Student: The target is TsaE, a tRNA threonylcarbamoyladenosine biosynthesis protein from Gemmatimonadota: MSRSPSHESQLGPNALSEPELVHWGERVGATIQPPLWIALHGPLGAGKSVLARAICRGAGITGHIPSPSFTLVQGYSSPRSFPVHHVDLFRLQPGDPIEPLGWEELLSAPGLVLLEWAERAGDRQPADRWEVDMEYGSTPEQRVVRVKRLGSAPELLQW
The starting design is a 64-residue minibinder: NISVNYARLIKEALDKGDKKAFKKLYKEFEKVIKKYFKEQGLELDQNPPYLYAKRLKREFKKRQ

Predicted complex (target, then binder):
């Protein structure tokens, strides 16, 4: 059971089906006020990419949203008038410099940053952010999702 | 990751003061990444490795 001081600082844990996860992600992208950094944590297959793409779609990004296999970082222009950056650090090796990813440019971006495998960035992330922890649920179709609001990040959006 | 690799090499050339390598690598980077982003329908001006390389080019010009 969560011992959060209020619902505004933490959301979940909650067991979500994939459609529920997608719906919540789309609401996040459609409604949240930038800037917002969303750090996504969890094992392979826990739904980080599903959620990141749902948030992109909610922010109005249309068409194919591929995994960032070429650059580790992809950027889009939202019709909500801010950039959306989708970052996947799965292939960042220990000891790799982070600056060539354009890390300073990401830290100063005025829009949304969606960071998969965020633990590989360590303490190089903004203090004001959401931390999303994803785990497998009790059935193959469910994921357990917890969200923490850190610092002065925007208020959490209910399920 | 070709974008990040180019950005790294450009930074190395800048730090060494290797003007020839910098100019060559930056020109190659622009050519390659413009082609890739056009083929993928992605926005180059929102790509952080590209933005980083452009910042390095501004630094290179200041050192001239």
């Amino acid at each position: 059971m969560s011992r959060s001081p209020s619902h505004e600082s933490q959301l979940g844990p909650n067991a979500l089906s994939e459609p529920e996860l997608v719906h919540w992600g789309e609401r996040v992208g459609a409604t949240i006020q930038p800037p917002l950094w969303i750090a996504l944590h969890g094992p392979l297959g826990a739904g980080k990419s599903v959620l990141a793409r749902a948030i992109c779609r909610g922010a109005g990004i249309t068409g194919h949203i591929p995994s960032p296999s070429f650059t580790l970082v992809q950027g889009y222009s939202s019709p909500r008038s801010f950039p959306v950056h989708h970052v996947d650090l799965f292939r960042l090796q220990p000891g790799d410099p982070i600056e060539p990813l354009g890390w300073e440019e990401l830290l100063s971006a005025p829009g949304l940053v969606l960071l998969e495998w965020a633990e590989r960035a360590g303490d190089r992330q903004p203090a004001d952010r959401w931390e999303v922890d994803m785990e497998y649920g009790s059935t193959p179709e469910q994921r357990v999702v917890r969200v923490k609001r850190l610092g002065s990040a925007p208020e959490l959006l209910q399920w | 990751n070709i974008s990040v690799n180019y950005a790294r090499l450009i930074k190395e050339a800048l730090d060494k003061g290797d003007k020839k390598a910098f100019k060559k690598l930056y020109k190659e980077f622009e050519k390659v990444i413009k082609k890739y982003f056009k083929e993928q329908g992605l926005e180059l001006d929102q790509n952080p490795p590209y933005l980083y390389a452009k910042r390095l080019k501004r630094e290179f010009k200041k050192r001239q």
Where do they meet?

Tutor: The site spans the target's F70–T71 loop, strand residues V73–S77 and H85, and a largely helical stretch from E99 to L106. The binder contributes three helices and the loop before the third. Residues we discuss below position 60 are the binder's; the rest are the target's. Every structure and outcome here is a computer prediction, with no binding measured. Each candidate is compared with the parent, the best design so far.

Student: Does F37W improve or worsen binding?

Tutor: Neither; it is predicted to be about neutral, so the parent stays. F37, in the second helix, rests against target T71, whereas tryptophan finds no lasting contact. Binder E43 also loses its hydrogen bonds to S77, suggesting that these contacts are dispensable.

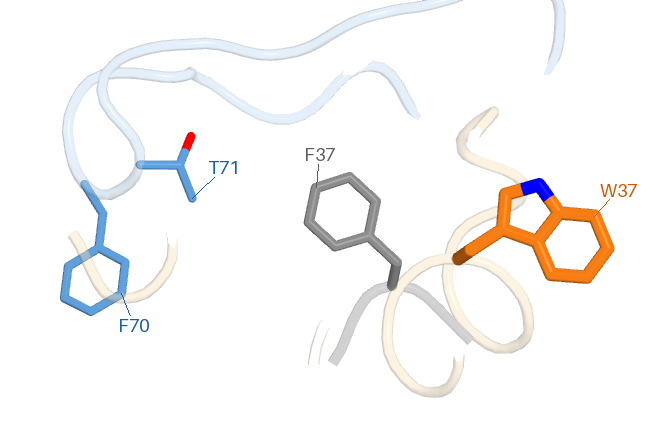
F37W near target F70 and T71, with the old side chain gray, the new one orange and target residues blue. Only one of the repeated predictions is pictured each time, with dashes for its possible hydrogen bonds; a bond that most other predictions lack is treated as absent in the text.

Student: Assess whether F37H/E43P damages binding.

Tutor: It doesn't; predicted binding improves, and this becomes the parent. H37 gives up the T71 contact. In the loop, P43 trades glutamate's hydrogen bonds to S77 for packing against G75 and Y76. Proline may steady the loop, though neither replacement can be credited alone.

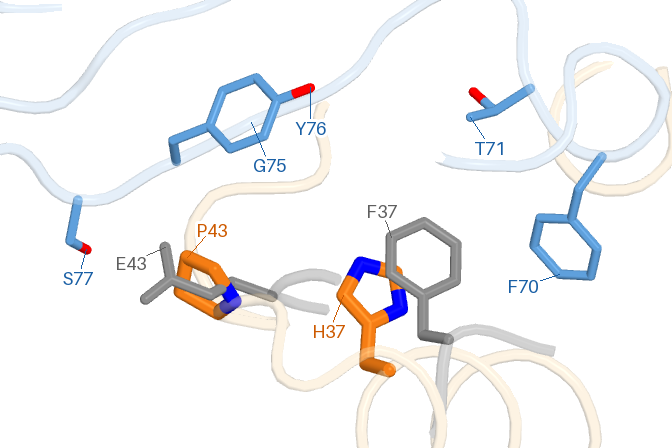
F37H/E43P with target F70, T71, G75, Y76 and S77.

Student: What is your best estimate for R8W: does it strengthen, weaken or preserve binding?

Tutor: Weakens, by this estimate, so we keep R8. That first-helix arginine lies against target P100. Tryptophan reaches D96 and P97 too, but binder V4 slips off P100. The bulky ring may disturb how the helix sits.

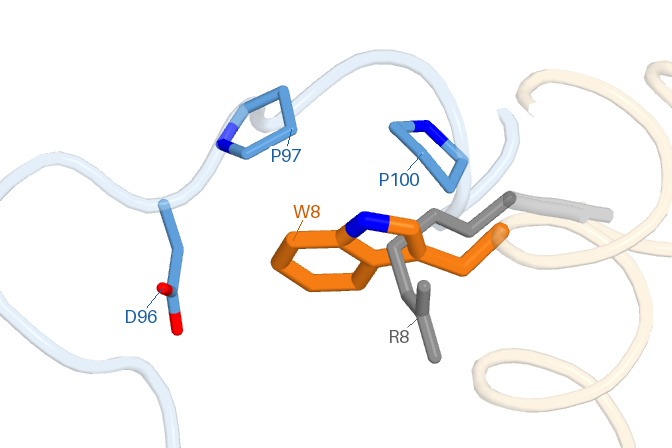
R8W with target D96, P97 and P100.

Student: Can you tell me whether Q46I helps or hurts?

Tutor: It helps in the prediction and is carried forward. This loop position keeps its backbone hydrogen bond to target H85 and its contacts with G75 and P83, while isoleucine adds Y76. A nonpolar side chain plausibly suits that aromatic neighbor.

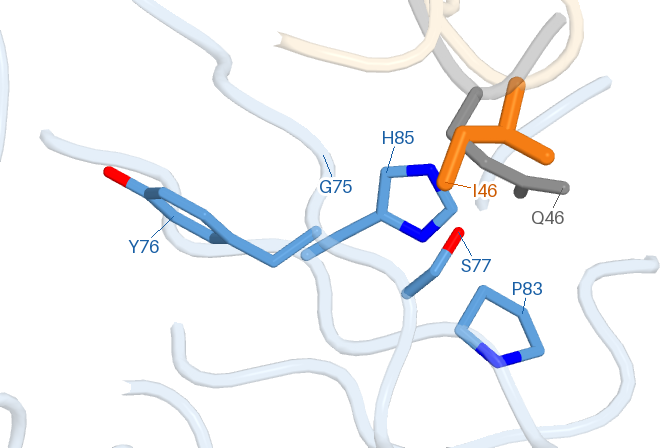
Q46I with target G75, Y76, S77, P83 and H85.

Student: Does Y36F/Y52F damage binding?

Tutor: It does; modelled binding suffers, and the parent stays. Both positions lose a hydroxyl. Y36, in the second helix, only grazes target P66 and Q74, and F36 makes no stable contact. In the third helix, F52 retains E99 and P100 but loses G102. Either hydroxyl could matter.

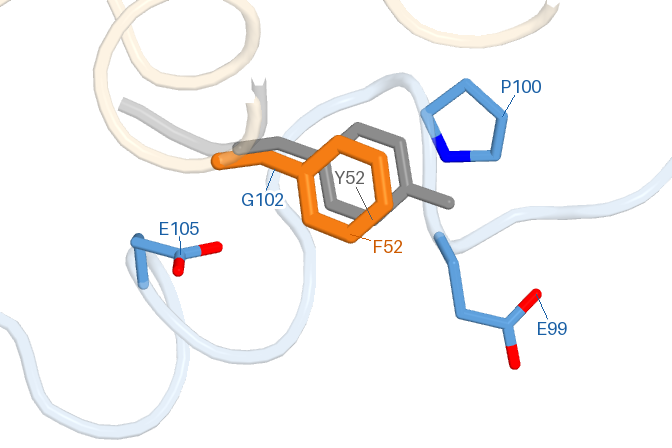
Y52F with target E99, P100, G102 and E105.

Student: Would you estimate that A7R/Q40D strengthens, weakens or preserves binding?

Tutor: Weakens it greatly, by this estimate, so it is dropped. R7 touches target P100 as alanine does and adds a hydrogen bond to its backbone, but binder R8 loses P100 and V4 loses L101. D40, in the second helix, lacks glutamine's faint contacts with H64 and P66. Crowding by arginine or the new negative charge might be responsible.

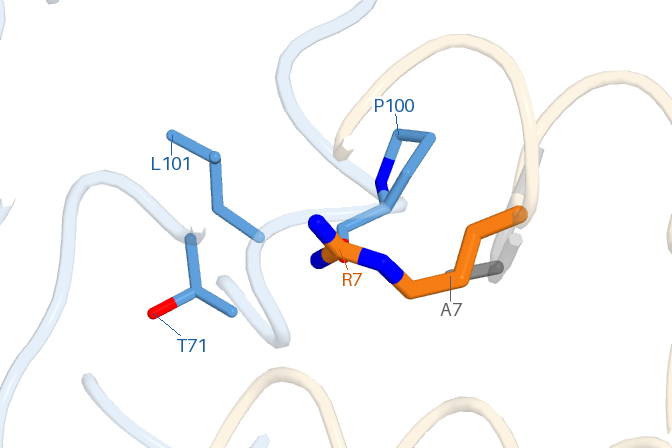
A7R with target T71, P100 and L101.

Student: Does V32W/Y52N improve or worsen binding?

Tutor: It worsens the prediction sharply, and we keep the parent. V32, in the second helix, has no regular target contact here, while Y52 covers E99, P100 and G102. Asparagine probably cannot replace that ring, but the candidate has no reliable pose, so the cause is uncertain.

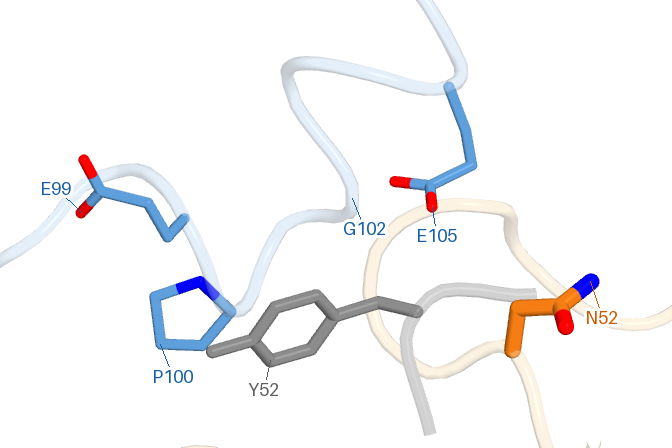
Y52N laid onto the earlier design's pose, with target E99, P100, G102 and E105.

Student: Assess whether A7T/P49I harms binding.

Tutor: It doesn't; computed binding improves, giving a new parent. T7 keeps the contact with target P100 and hydrogen-bonds to its backbone, as arginine can, but with far less bulk. I49, early in the third helix, holds L101 while losing proline's contact with V73. Replacing proline also provides a backbone NH. Either change may contribute.

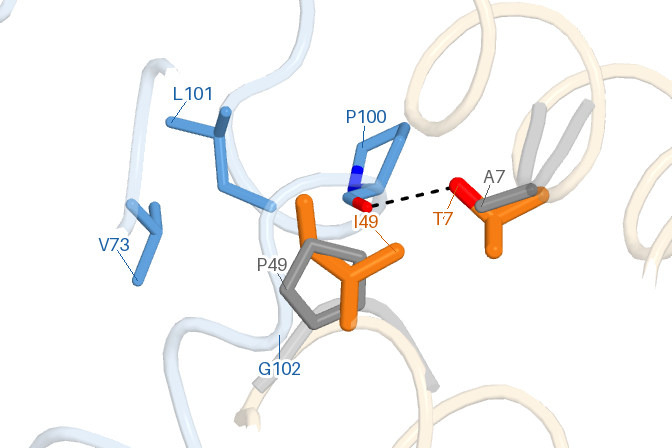
A7T/P49I with target V73, P100, L101 and G102.

Student: Your best estimate for S3V/I46Q: stronger, weaker or preserved binding?

Tutor: Stronger, by this estimate, and both are carried forward. In the first helix, V3 exchanges serine's hydrogen bond to the target F70 backbone for packing on both F70 and T71. Restored Q46 loses P83 but keeps G75, Y76 and the H85 backbone bond. Binder H37 gains a hydrogen bond to Q74, and N47 one to the V73 backbone. Since isoleucine was favored earlier, valine may drive the gain, but it isn't tested alone.

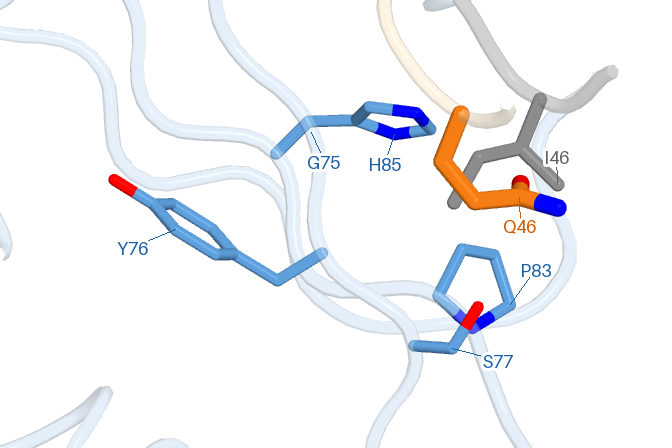
I46Q with target G75, Y76, S77, P83 and H85.

Student: Is binding better or worse with I33A/I49V?

Tutor: Much worse, as modelled, so the parent stands. In this parent, I49 touches target T71, V73 and L101 and shares a backbone hydrogen bond with L101. Valine keeps only the L101 packing, and A33, in the second helix, loses a marginal T71 contact. The binder shifts, with V3, V32 and Y36 leaving F70. The smaller side chains may underfill the interface or the binder's core.

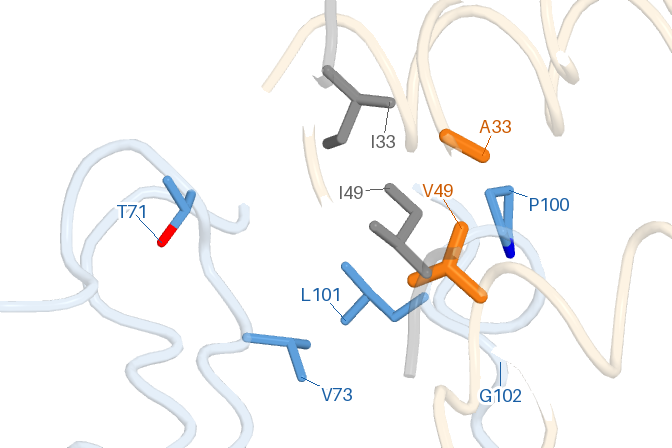
I33A/I49V with target T71, V73, P100, L101 and G102.

Student: Does V4A/P48T damage binding?

Tutor: It does; predicted binding suffers badly, and neither is kept. A4 reaches target P100 but no longer L101. P48, at the start of the third helix, nestles among V73, H85, G102 and L106. Threonine loses V73, despite adding E105 and a hydrogen bond to the L101 backbone. Those additions apparently cannot offset the lost nonpolar packing.

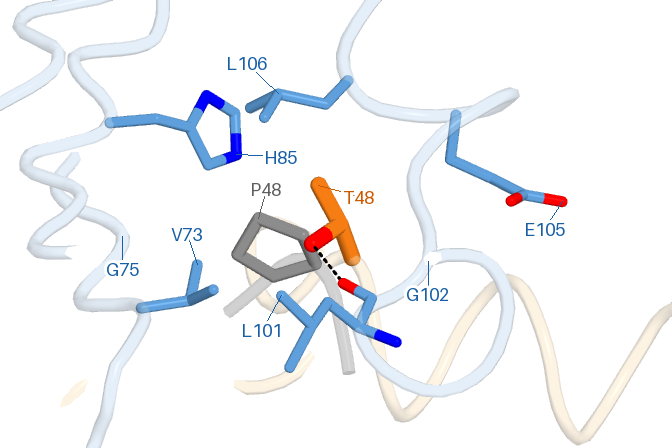
P48T with target V73, G75, H85, L101, G102, E105 and L106.

Student: Could you estimate whether Y36F/P48Q strengthens, weakens or preserves binding?

Tutor: Weakens it severely, by this estimate; the parent stays. Y36 now lies against target F70, and P48 fills its hollow. A long, polar glutamine may fit that space poorly, but no trustworthy pose emerges, and Y36F also appears in an earlier setback.

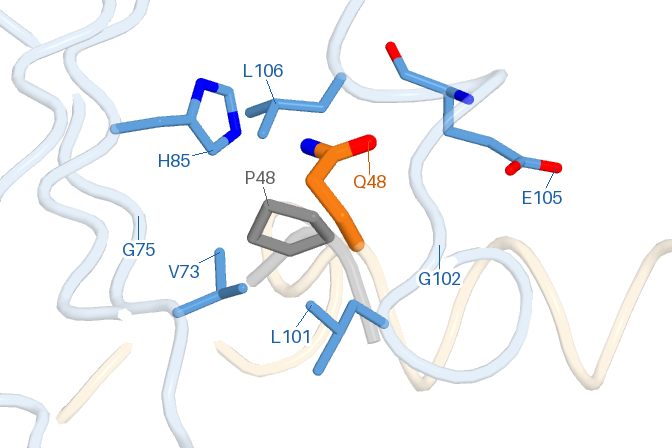
P48Q with target V73, G75, H85, L101, G102, E105 and L106.

Student: Does V3I/I49F improve or worsen binding?

Tutor: It is expected to worsen it greatly, so it is set aside. I3 loses valine's hold on target F70 and T71. F49 keeps V73 and L101 but loses T71 and the backbone bond. The binder moves, taking V32 and Y36 off F70, which suggests that at least one larger side chain fits poorly.

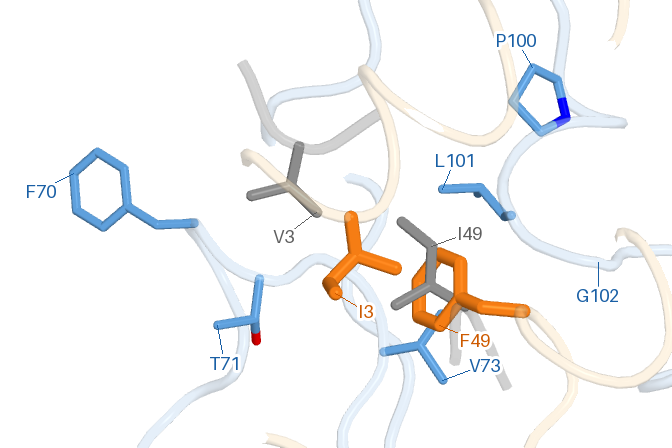
V3I/I49F with target F70, T71, V73, P100, L101 and G102.

Student: Assess whether R8W/Y52N damages binding.

Tutor: It does, heavily, in the prediction, and we retain the parent. R8 and Y52 both touch target P100, and Y52 also meets G102 and E105. There is no dependable new pose to inspect. Both candidates containing Y52N end this way, which casts suspicion on it, though R8W is unfavorable by itself.

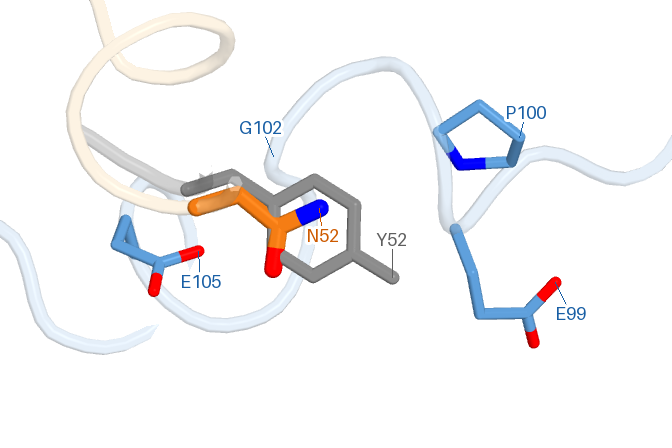
Y52N with target E99, P100, G102 and E105.

Student: What do you estimate for L42E/D45E: strengthened, weakened or preserved?

Tutor: Greatly weakened, by this estimate, so both are discarded. In the loop, L42 sits against target P66 and Q74, whereas glutamate merely brushes Q74 and G75. E45 loses aspartate's slight contact with S77, and binder V3, V32 and Y36 lose F70. Putting a charge where leucine packs is a plausible cause, though it isn't isolated.

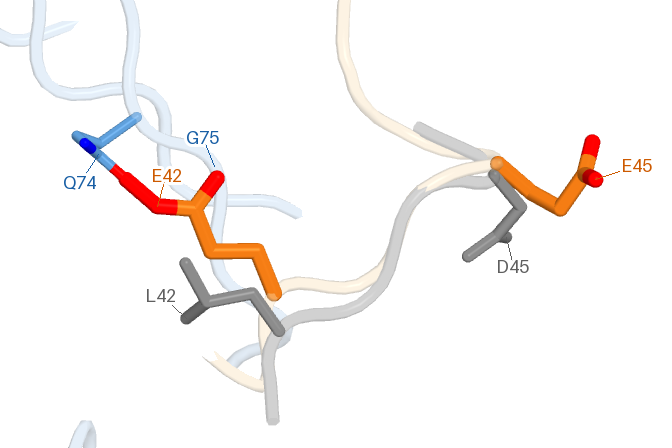
L42E/D45E with target Q74 and G75, the old binder laid onto the new pose.

Student: Can you tell me whether Y36A improves or worsens binding?

Tutor: It worsens predicted binding, so Y36 stays. Alanine loses the contact with target F70. The pose shifts, V3 and V32 also leave F70, and H37 loses its bond to Q74. The tyrosine seems to support a whole cluster of contacts.

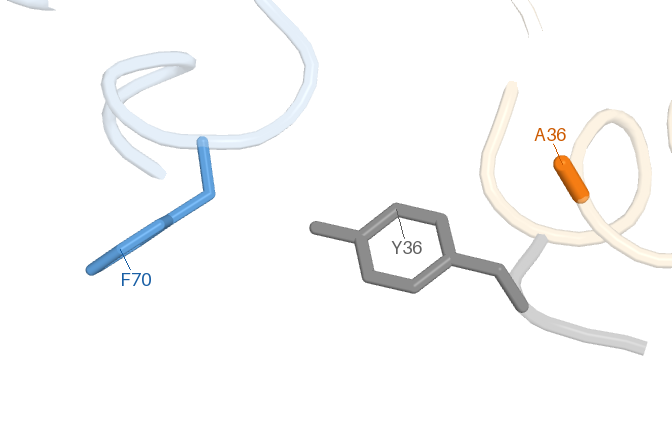
Y36A with target F70.

Student: Does N47R damage binding?

Tutor: It does; computed binding suffers, and N47 stays. This loop asparagine lies against target V73 and hydrogen-bonds to its backbone. Arginine only skims G75, and the binder shifts, losing the V3 and V32 contacts with F70. A short amide probably matches the distance to the strand better.

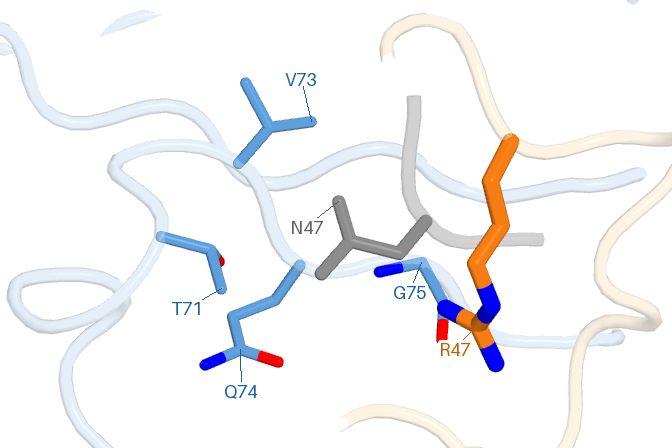
N47R with target T71, V73, Q74 and G75.

Student: Which design is best overall?

Tutor: The one carrying S3V/A7T/F37H/E43P/P49I, with Q46 restored. It is predicted to bind far better than the start, with a confidently modelled interface.
Its sequence is: NIVVNYTRLIKEALDKGDKKAFKKLYKEFEKVIKKYHKEQGLPLDQNPIYLYAKRLKREFKKRQ

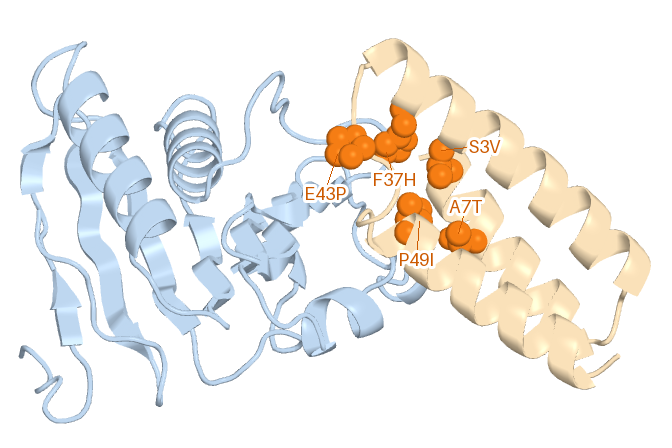
The final complex, with the target pale blue, the binder pale orange and side chains that differ from the start as orange spheres.

Student: What does this target want from a binder?

Tutor: The predictions favor snug packing supported by hydrogen bonds to the target's backbone. Around target F70, they favor valines at binder positions 3 and 32 and tyrosine at 36. Along the strand, they favor nonpolar L42 and P43, a short amide at 47, and the backbone bond from 46 to H85, which both glutamine and isoleucine supply.

Toward the target's helical stretch, they favor compact P48 against V73, H85, G102 and L106, with I49 and V4 on L101. T7, R8 and aromatic Y52 surround P100, while L51 and a salt bridge from R55 engage E105, though those last two are never varied.

The clearest things to avoid are tryptophan at 8, alanine at 36 and arginine at 47. Paired replacements also argue, less directly, against a charge at 42, polar residues at 48, resizing 49 and removing the ring at 52.